# Side-chain swaps in an antibody Fv against a CdiI immunity domain protein

The binder covers a mostly helical surface of a CdiI immunity protein domain-containing protein from Bacillaceae. The site takes in the N-terminal helix, the loop that follows it and helical stretches further along the chain, and it mixes charged side chains with aromatic ones. All structures and outcomes here come from a structural model, so they are plausible predictions that no experiment has checked.

Target sequence: MNDRDYIYEKLSDFLGGTFHQAMETQEKALHEFIEEAHKICIENTINYITAFLNSNLSTEKKEEFIEYYTDIYFPALKLAPLEWLEQTGETLKQALKNT

Starting Fv: VH: EVQLVQSGAEVKKPGASVKVSCKASGYTLTSYVMHWVRQAPGQGLEWIGGIFALFELTFYRRKFQGRVTMTADTSTSTVYMELSSLRSEDTAVYYCAREMKGRRLTLPYWGQGTLVTVSS VL: DVQVTQSPSSLSASVGDRVTITCRSSQSLQGSGGGNGLSWYLHKPGKAPQLLIYEASKRQSGVPDRFSGSGSGTDFTLTISSLQPEDFATYYCQQTLNSPTTFGQGTKVEIK

Folding the sequences together gives this model.
């Protein structure tokens, strides 16, 4: 099995399951994920984000992937999709420290 | 208008392989995940896997890992699912289905189905 | 894998009847933001499945108003408010929150 494809599948599960069209805001959706998810799920999600950010996909393809799996309107955030994912990863890391 | 047209019915012997095609029109093939779902006689629906051609990604249900290969030909707007080492329990109608953007595994568009019969 | 179980397995009803089908998940299907990863399909022999409802309660384009979905967490309901002759079919729920996606065993609706 291709470990890259597994990581991308897991990241797509997180992005699509969390930042869907029924969410109010991406901040609220992320907060609810942090409150509801088991600590190990948060740890694994951080690892999937990190591996994706370090992958050999171009910046353009990484951003297209993020935009496909989220219902986030990035111009309103004034963040590129990659910048947003980096910040999301950092928010998850902080959440683990505070538990 | 989104349309998915699959190849015709196949009769195979145990141990053989089958390759089912799904030709997409009305959208850009690479921009959406295409999934494969099957239904054996008297059974419910079973997800097999999917392909996201833009990223060269494939997602296979564990029970099919090692026996299934999904590929895409963007020049013909066609995806393929190949299932090897066929057994009688692989007899089923096989469907391609395109997911809704941003809604993983929500499947508004389906092909007409391809009956694969595996018999001695 | 997350299991979804439908009830009843089959039913008989007359045109005009209100029909209710339930789907119970082995774990919560409510994601962050409150949305539920549950879809409903209609399937007739010899035809492709047809998406009716997604996100537990959202009606797919072209699906008549008589179809509605409700529920959250582990318990979900598909309701057909006034059964029509074309609604004779097998109905499937599908959980889409957890990989792999899984379908219920189906509910066959027979029109008397």
């Amino acid at each position: 099995m291709n470990d890259r494809d597994y990581i991308y599948e897991k990241l797509s599960d997180f992005l699509g399951g969390t930042f869907h069209q029924a969410m109010e805001t991406q901040e609220k959706a992320l907060h609810e994920f942090i409150e509801e998810a088991h600590k190990i799920c948060i740890e694994n999600t951080i690892n999937y984000i990190t591996a994706f950010l370090n992958s050999n996909l171009s910046t353009e393809k990484k951003e297209e992937f993020i935009e496909y799996y989220t219902d986030i309107y990035f111009p309103a955030l004034k963040l590129a999709p990659l910048e947003w994912l980096e910040q999301t990863g950092e928010t998850l890391k902080q959440a683990l420290k505070n538990t | 208008e989104v349309q998915l047209v699959q190849s015709g019915a196949e009769v195979k012997k145990p141990g053989a392989s089958v390759k089912v095609s799904c030709k997409a029109s009305g959208y850009t093939l690479t921009s959406y995940v295409m999934h494969w779902v099957r239904q054996a006689p008297g059974q419910g629906l079973e997800w097999i896997g999917g392909i996201f051609a833009l990223f060269e990604l494939t997602f296979y249900r564990r029970k099919f890992q090692g026996r299934v290969t999904m590929t895409a030909d963007t020049s013909t707007s066609t995806v393929y699912m190949e299932l090897s080492s066929l057994r009688s329990e692989d007899t089923a109608v096989y469907y391609c289905a395109r997911e809704m953007k941003g809604r993983r595994l929500t499947l508004p568009y389906w092909g007409q189905g391809t009956l694969v019969t595996v018999s001695s | 894998d997350v299991q979804v179980t439908q009830s009843p397995s089959s039913l008989s009803a007359s045109v005009g009847d209100r029909v209710t089908i339930t789907c119970r998940s082995s774990q919560s299907l409510q994601g962050s933001g409150g949305g539920n990863g549950l879809s409903w399909y209609l399937h007739k022999p010899g035809k492709a499945p047809q998406l009716l409802i997604y996100e537990a309660s959202k009606r797919q384009s072209g699906v008549p108003d008589r179809f509605s979905g409700s529920g959250s967490g582990t318990d979900f309901t598909l309701t057909i408010s006034s059964l029509q002759p074309e609604d004779f079919a097998t109905y499937y729920c599908q959980q889409t929150l957890n990989s792999p996606t899984t379908f219920g065993q189906g509910t066959k609706v027979e029109i008397k």

Binder residues carry the prefix HC (heavy chain) or LC (light chain), and residues without a prefix belong to the target. Numbering is sequential along each chain. Each variant is built on and compared with the current lead, initially the starting Fv.

## HC Phe52→Val, HC Phe55→Tyr and HC Glu99→Leu

In CDR-H2, HC Phe52 rests against Tyr68 and Tyr69, and HC Phe55 against Lys61, Glu64 and Phe65. HC Glu99 in CDR-H3 hydrogen-bonds to Tyr68. The variant is expected to be a far weaker binder and cannot be placed reliably on the target. Disrupted contacts around Tyr68 are a plausible cause, but no single swap can be blamed.

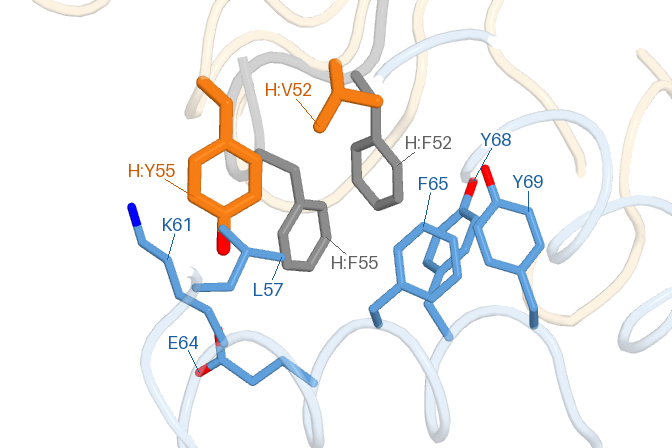
HC Phe55→Tyr and HC Phe52→Val laid onto the earlier pose, with old side chains gray, new ones orange and target residues, including Phe65, Tyr68 and Tyr69, blue. Throughout, dashed lines are the polar contacts of just the one model drawn; some don't hold up in repeat predictions, and the text doesn't count them.

## HC Leu54→Arg

HC Leu54 in CDR-H2 only grazes Lys61 and Glu64. The predicted effect is positive, and the variant becomes the current lead. The arginine forms salt bridges with Glu60 and Glu64 and a backbone hydrogen bond with Lys61. Pairing with the acidic side chains probably outweighs repulsion from that lysine.

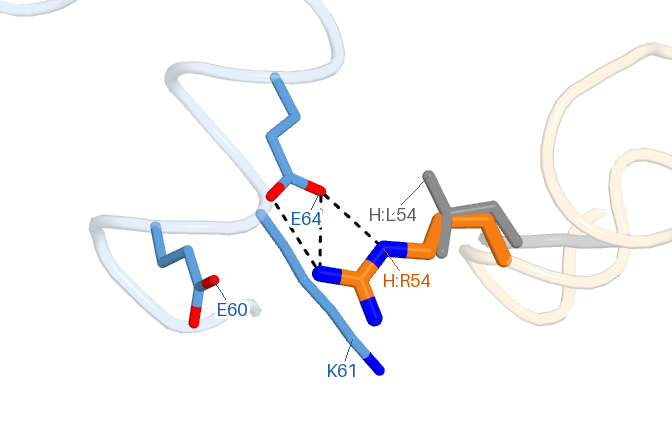
HC Leu54→Arg with target Glu60, Lys61 and Glu64.

## HC Arg104→Ser

HC Arg104 in CDR-H3 lies against Ser12, Asp13 and Tyr69 and forms a salt bridge with Asp13. The swap brings a large predicted loss, leaving no dependable binding position. Serine has neither the charge nor the reach of arginine, which likely anchors the loop across two helices.

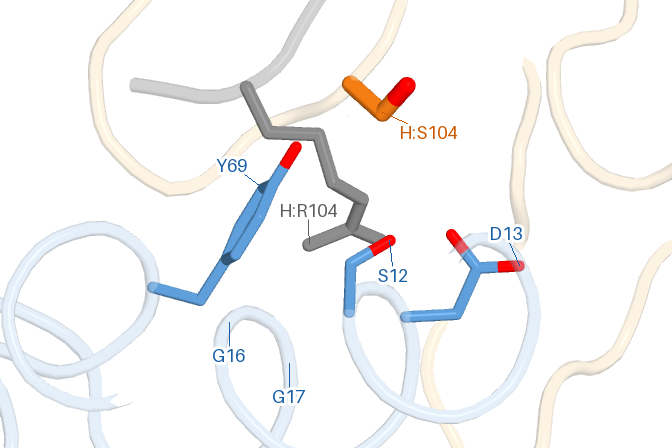
HC Arg104→Ser with target Ser12, Asp13 and Tyr69.

## LC Gly35→Val

LC Gly35 in CDR-L1 makes marginal contact with His20 and Ala22 in the target's loop. The variant ranks about the same and is not carried forward. Valine settles against both residues, and LC Ser32 and LC Ser99 gain hydrogen bonds. The contacts do not explain why these additions bring no benefit.

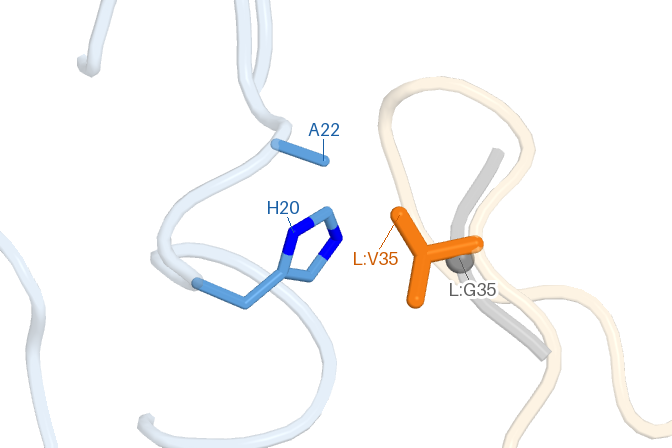
LC Gly35→Val with target His20 and Ala22.

## HC Glu56→Asp, HC Thr58→Lys and LC Ser32→Ala

In CDR-H2, HC Glu56 has a backbone hydrogen bond with Arg4, and HC Thr58 bonds to Asp5 through both backbone and side chain. LC Ser32 in CDR-L1 sits against Thr18 and Phe33, with a backbone hydrogen bond to His20. Together the swaps are expected to help, and all three enter the current lead.

The backbone bonds persist, while the side-chain bond to Asp5 disappears. LC Ala32 adds contact with Glu32, and LC Gly35 gains a backbone hydrogen bond to His20. Alanine may suit the partly nonpolar spot beside Phe33, and lysine the acidic N-terminal helix, but this variant does not separate their effects.

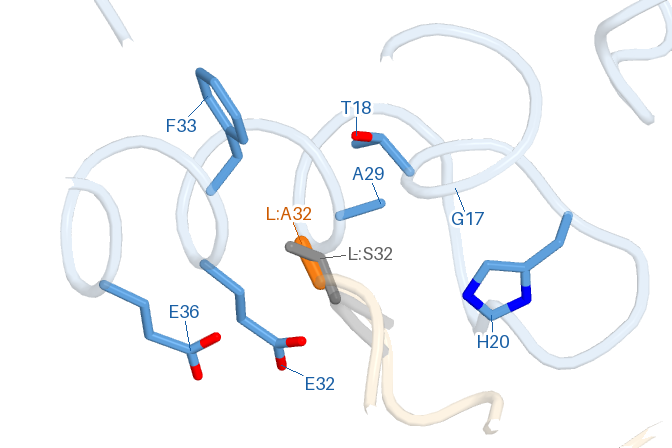
LC Ser32→Ala with target Thr18, His20, Glu32 and Phe33.

## HC Val33→Ala, HC Asp56→Glu and LC Ala32→Ser

HC Val33 in CDR-H1 leans on Tyr68 and has a backbone hydrogen bond to it. HC Asp56 bonds to Arg4 through its backbone, and LC Ala32 contacts Thr18, His20, Glu32 and Phe33. This combination ranks worse.

HC Ala33 scarcely reaches Tyr68, HC Glu56 forms a salt bridge with Lys61, and LC Ser32 hydrogen-bonds to Thr18 while staying against Phe33. The new polar contacts may fail to repay the lost packing, though each swap's share is unknown.

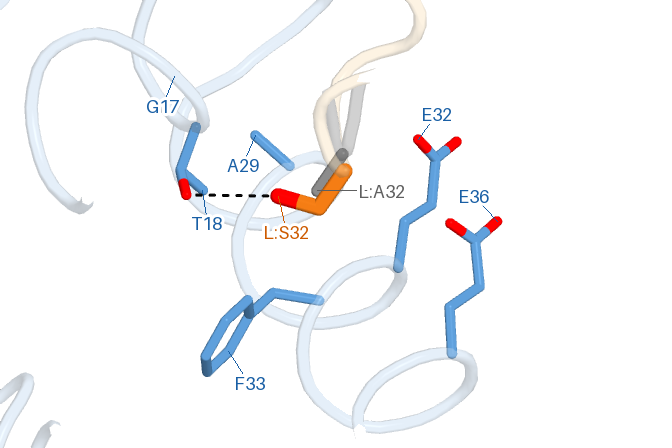
LC Ala32→Ser with target Thr18, Glu32 and Phe33.

## LC Ser99→Pro

LC Ser99 in CDR-L3 hydrogen-bonds to Glu9 and Asp13 and has backbone bonds with Lys10 and Asp13. The predicted effect is strongly negative. Proline keeps only a faint contact with Asp13, and HC Arg104 and LC Gly35 lose their bonds to Ser12 and His20, although CDR-H3 gains contacts with Tyr68. Lacking both a hydroxyl and a backbone NH, proline probably cannot serve this acidic patch.

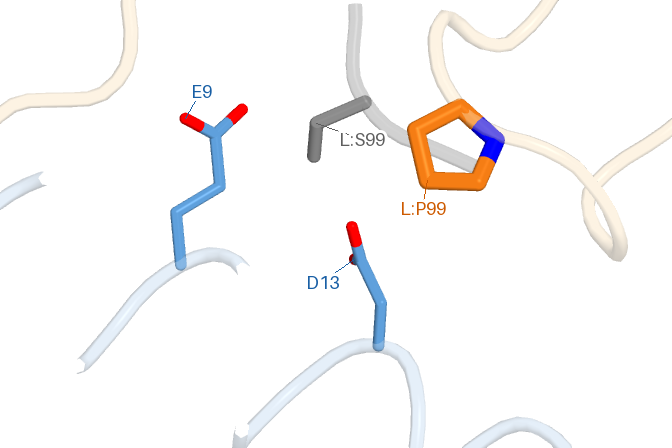
LC Ser99→Pro with target Glu9 and Asp13.

## LC Gly35→Val alongside LC Ala32

In the current lead, LC Gly35 has a backbone hydrogen bond to His20 that was absent when valine was first tried. This time the swap is expected to hurt. Valine again lies against His20 and Ala22, but that bond is gone. LC Ala32 trades Phe33 for Gly17 and Ala29, and HC Val33 loses its bond to Tyr68. The cost may arise because valine now disturbs a loop arrangement that the earlier lead did not have.

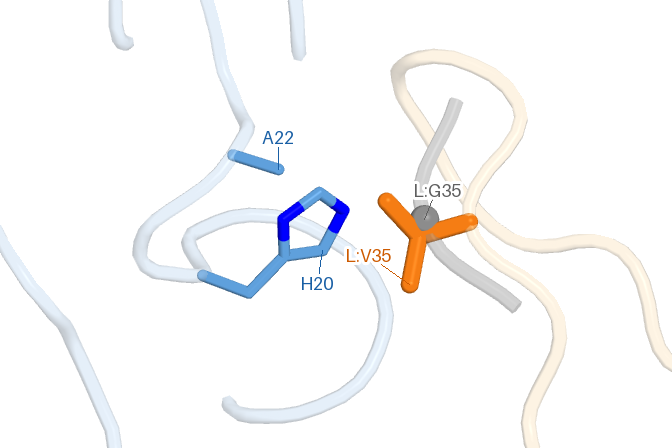
LC Gly35→Val beside target His20 and Ala22.

## LC Asn98→Ile

LC Asn98 in CDR-L3 just brushes Asp13. The variant is expected to be a stronger binder and becomes the current lead. Isoleucine makes only light contact with Lys10 and Asp13, too little to explain the gain. An indirect effect on the loop that carries LC Ser99 is possible.

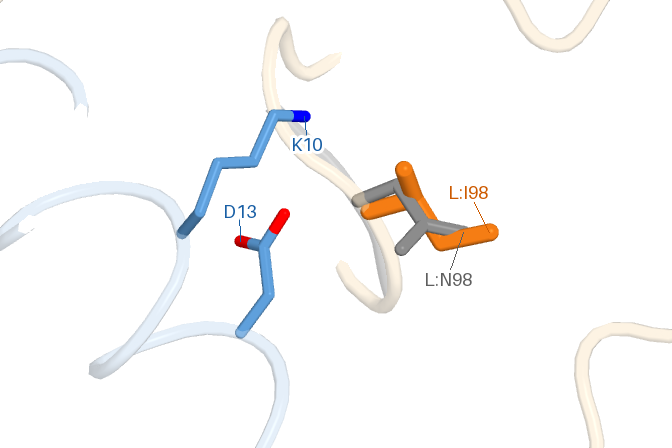
LC Asn98→Ile with target Lys10 and Asp13.

## HC Lys58→Thr

HC Lys58 meets the target through a backbone hydrogen bond to Asp5. Returning to threonine gives a predicted loss, even though it keeps that bond and restores the side-chain bond. This single swap shows that the lysine contributes in its own right. Its charge may attract nearby Asp5 and Glu9 without forming a salt bridge.

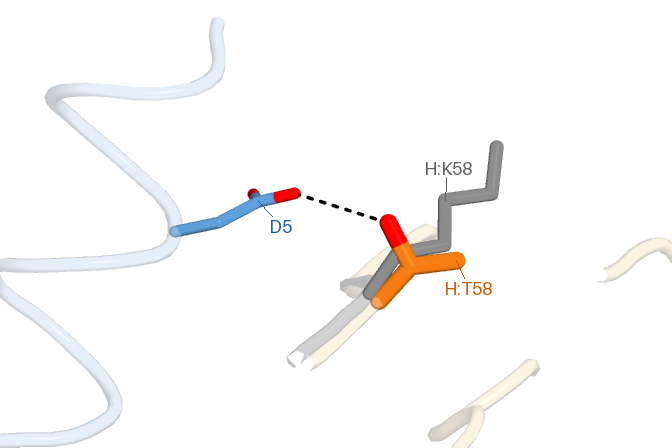
HC Lys58→Thr with target Asp5.

## HC Arg54→Asp, HC Lys58→Asn and HC Arg104→Ala

HC Arg54 pairs with Glu64, HC Lys58 bonds to Asp5, and HC Arg104 engages Ser12, Asp13 and Tyr69. The variant ranks far worse. HC Asp54 puts a negative charge beside Glu64, HC Asn58 hardly meets Asp5, and HC Ala104 has no lasting contact. Removing three positive charges from an acidic site is the likely cause, in line with the single swaps at these positions.

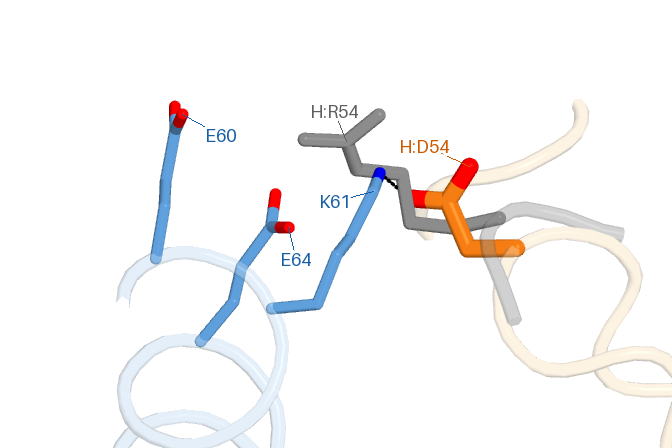
HC Arg54→Asp with target Glu60, Lys61 and Glu64.

## HC Phe55→Leu

The ring of HC Phe55 covers Lys61, Glu64 and Phe65. With leucine, the Fv is expected to be a much weaker binder. Leucine still reaches Lys61 and Phe65 but misses Glu64, and neighboring CDR-H2 residues lose contacts with Arg4 and Asp5. The broad ring seems to seat the whole loop in a way that a smaller hydrophobic side chain does not.

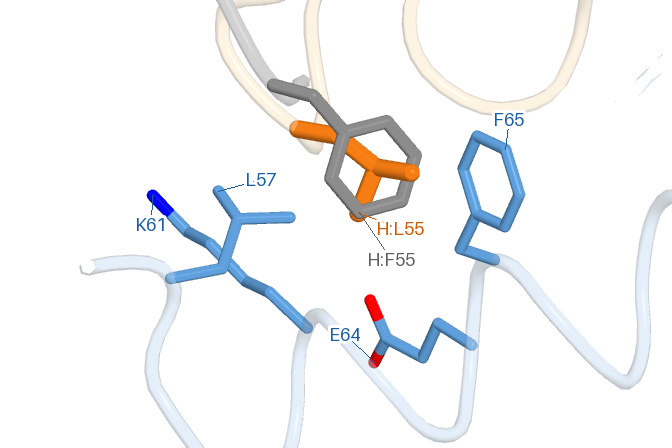
HC Phe55→Leu with target Leu57, Lys61, Glu64 and Phe65.

## HC Phe55→Asp, HC Phe59→Arg and LC Ala32→Lys

HC Phe55 lies on the helix bearing Glu64 and Phe65, HC Phe59 in CDR-H2 rests on Glu9, and LC Ala32 fits among Thr18, Glu32 and Phe33. The predicted loss is large, and the placement of the Fv becomes uncertain. Aspartate may be repelled by Glu64, and lysine may crowd the alanine's site, but the three effects cannot be separated.

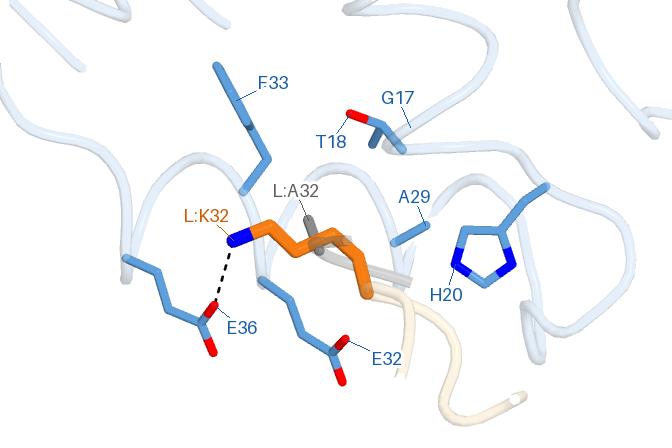
LC Ala32→Lys with target Thr18, Glu32, Phe33 and Glu36.

## HC Ser31→Thr

HC Ser31 in CDR-H1 has only glancing contact with Tyr68. The predicted effect is neutral, so the current lead keeps serine. Threonine is just as peripheral, and its extra methyl group probably finds little to touch.

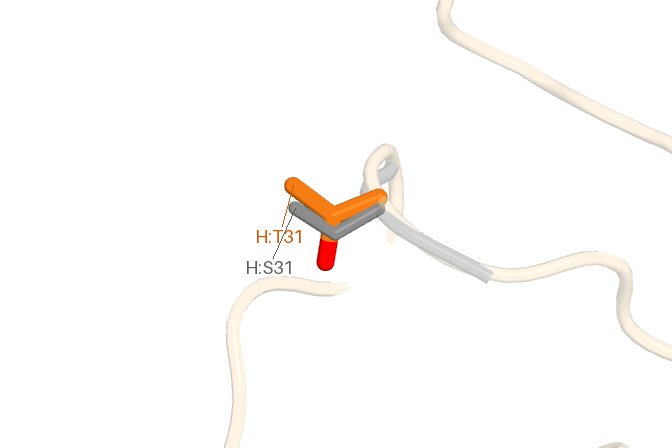
HC Ser31→Thr, with no target residue near enough to be drawn.

## HC Lys58→Thr, LC Gly31→Ser and LC Gln60→Ala

HC Lys58 has its backbone bond to Asp5, LC Gly31 in CDR-L1 skims Gly17, and LC Gln60 in CDR-L2 makes no consistent contact. These swaps are expected to hurt considerably. HC Thr58 nearly loses Asp5, LC Ser31 hydrogen-bonds to His20 and the backbone of Gly17, and LC Ala60 stays out of contact. Losing the lysine likely accounts for part of the drop, but the contacts do not explain its size.

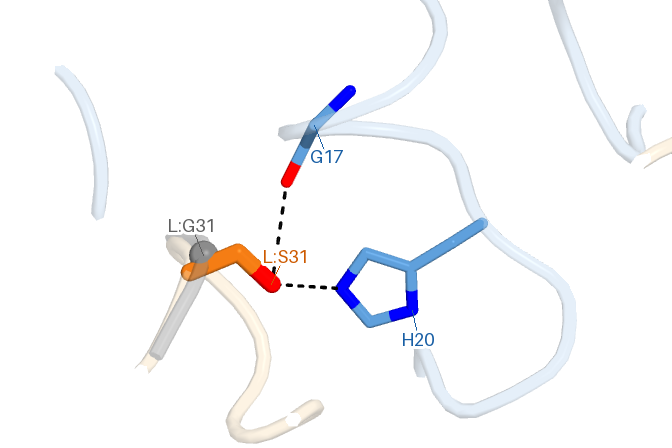
LC Gly31→Ser with target Gly17 and His20.

## HC Ser31→Ile, HC Leu57→Glu and HC Arg104→Lys

HC Ser31 sits at the edge of Tyr68, HC Leu57 in CDR-H2 nestles among Asp5, Tyr8 and Phe65, and HC Arg104 spans Ser12, Asp13 and Tyr69. The variant ranks far worse, with no trustworthy bound arrangement. Glutamate probably fits poorly between aromatic rings and an aspartate, and lysine may not reproduce arginine's hydrogen bonding. None of these swaps is tested alone.

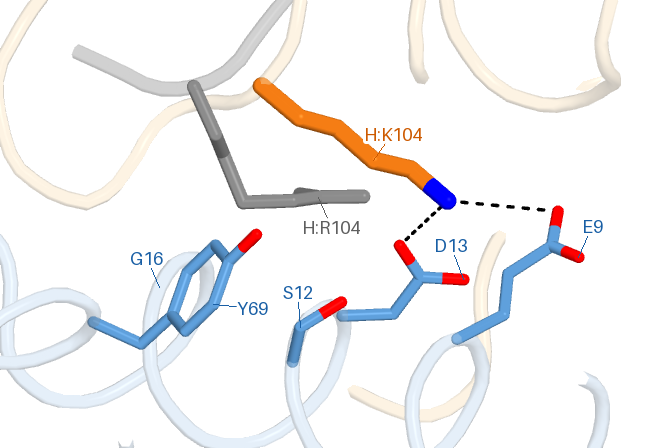
HC Arg104→Lys with target Glu9, Ser12, Asp13 and Tyr69.

## The resulting Fv

The best design is the lead established by LC Asn98→Ile, which also carries HC Leu54→Arg, HC Glu56→Asp, HC Thr58→Lys and LC Ser32→Ala. It is expected to be a far stronger binder than the starting Fv, and its interface is predicted with confidence.

Final Fv: VH: EVQLVQSGAEVKKPGASVKVSCKASGYTLTSYVMHWVRQAPGQGLEWIGGIFARFDLKFYRRKFQGRVTMTADTSTSTVYMELSSLRSEDTAVYYCAREMKGRRLTLPYWGQGTLVTVSS VL: DVQVTQSPSSLSASVGDRVTITCRSSQSLQGAGGGNGLSWYLHKPGKAPQLLIYEASKRQSGVPDRFSGSGSGTDFTLTISSLQPEDFATYYCQQTLISPTTFGQGTKVEIK

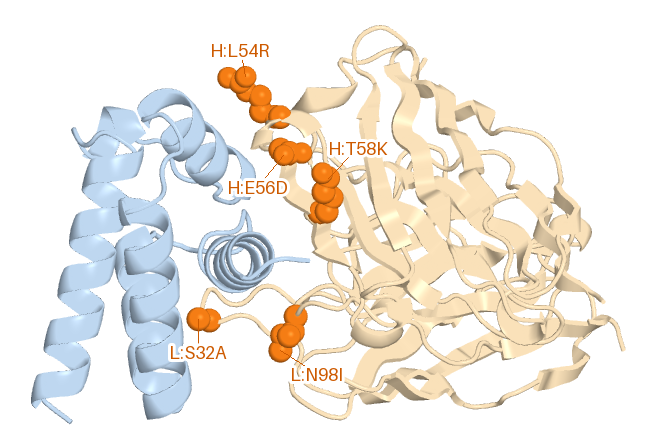
The whole final complex, with the target pale blue, the binder pale orange and side chains that differ from the start shown as orange spheres.

## What this target wants from a binder

The predictions favor positive charge and hydrogen-bond donors facing the target's acidic residues. HC Arg104 and LC Ser99 converge on Asp13, and the single swap tried at each brings a large predicted loss. Arginine is preferred at HC 54, beside Glu64, and lysine at HC 58, near Asp5.

The aromatic part of the site favors substantial hydrophobic side chains, most clearly phenylalanine at HC 55. HC Leu57 covers Tyr8 and Phe65, while HC Val33, HC Phe52 and the hydrogen-bonding HC Glu99 surround Tyr68, although these four are varied only in combinations. On the light chain, the best design has small residues at LC 32 and LC 35, and isoleucine is favored at LC 98 for reasons the contacts leave open.

The predictions argue against a short side chain at HC 104, proline at LC 99 and loss of the ring at HC 55. Acidic residues at HC 54, HC 55 or HC 57 also look unfavorable, on the weaker evidence of combined swaps. Added contacts alone are a poor guide, since neither valine's packing at LC 35 nor threonine's extra hydrogen bond at HC 58 yields a predicted gain.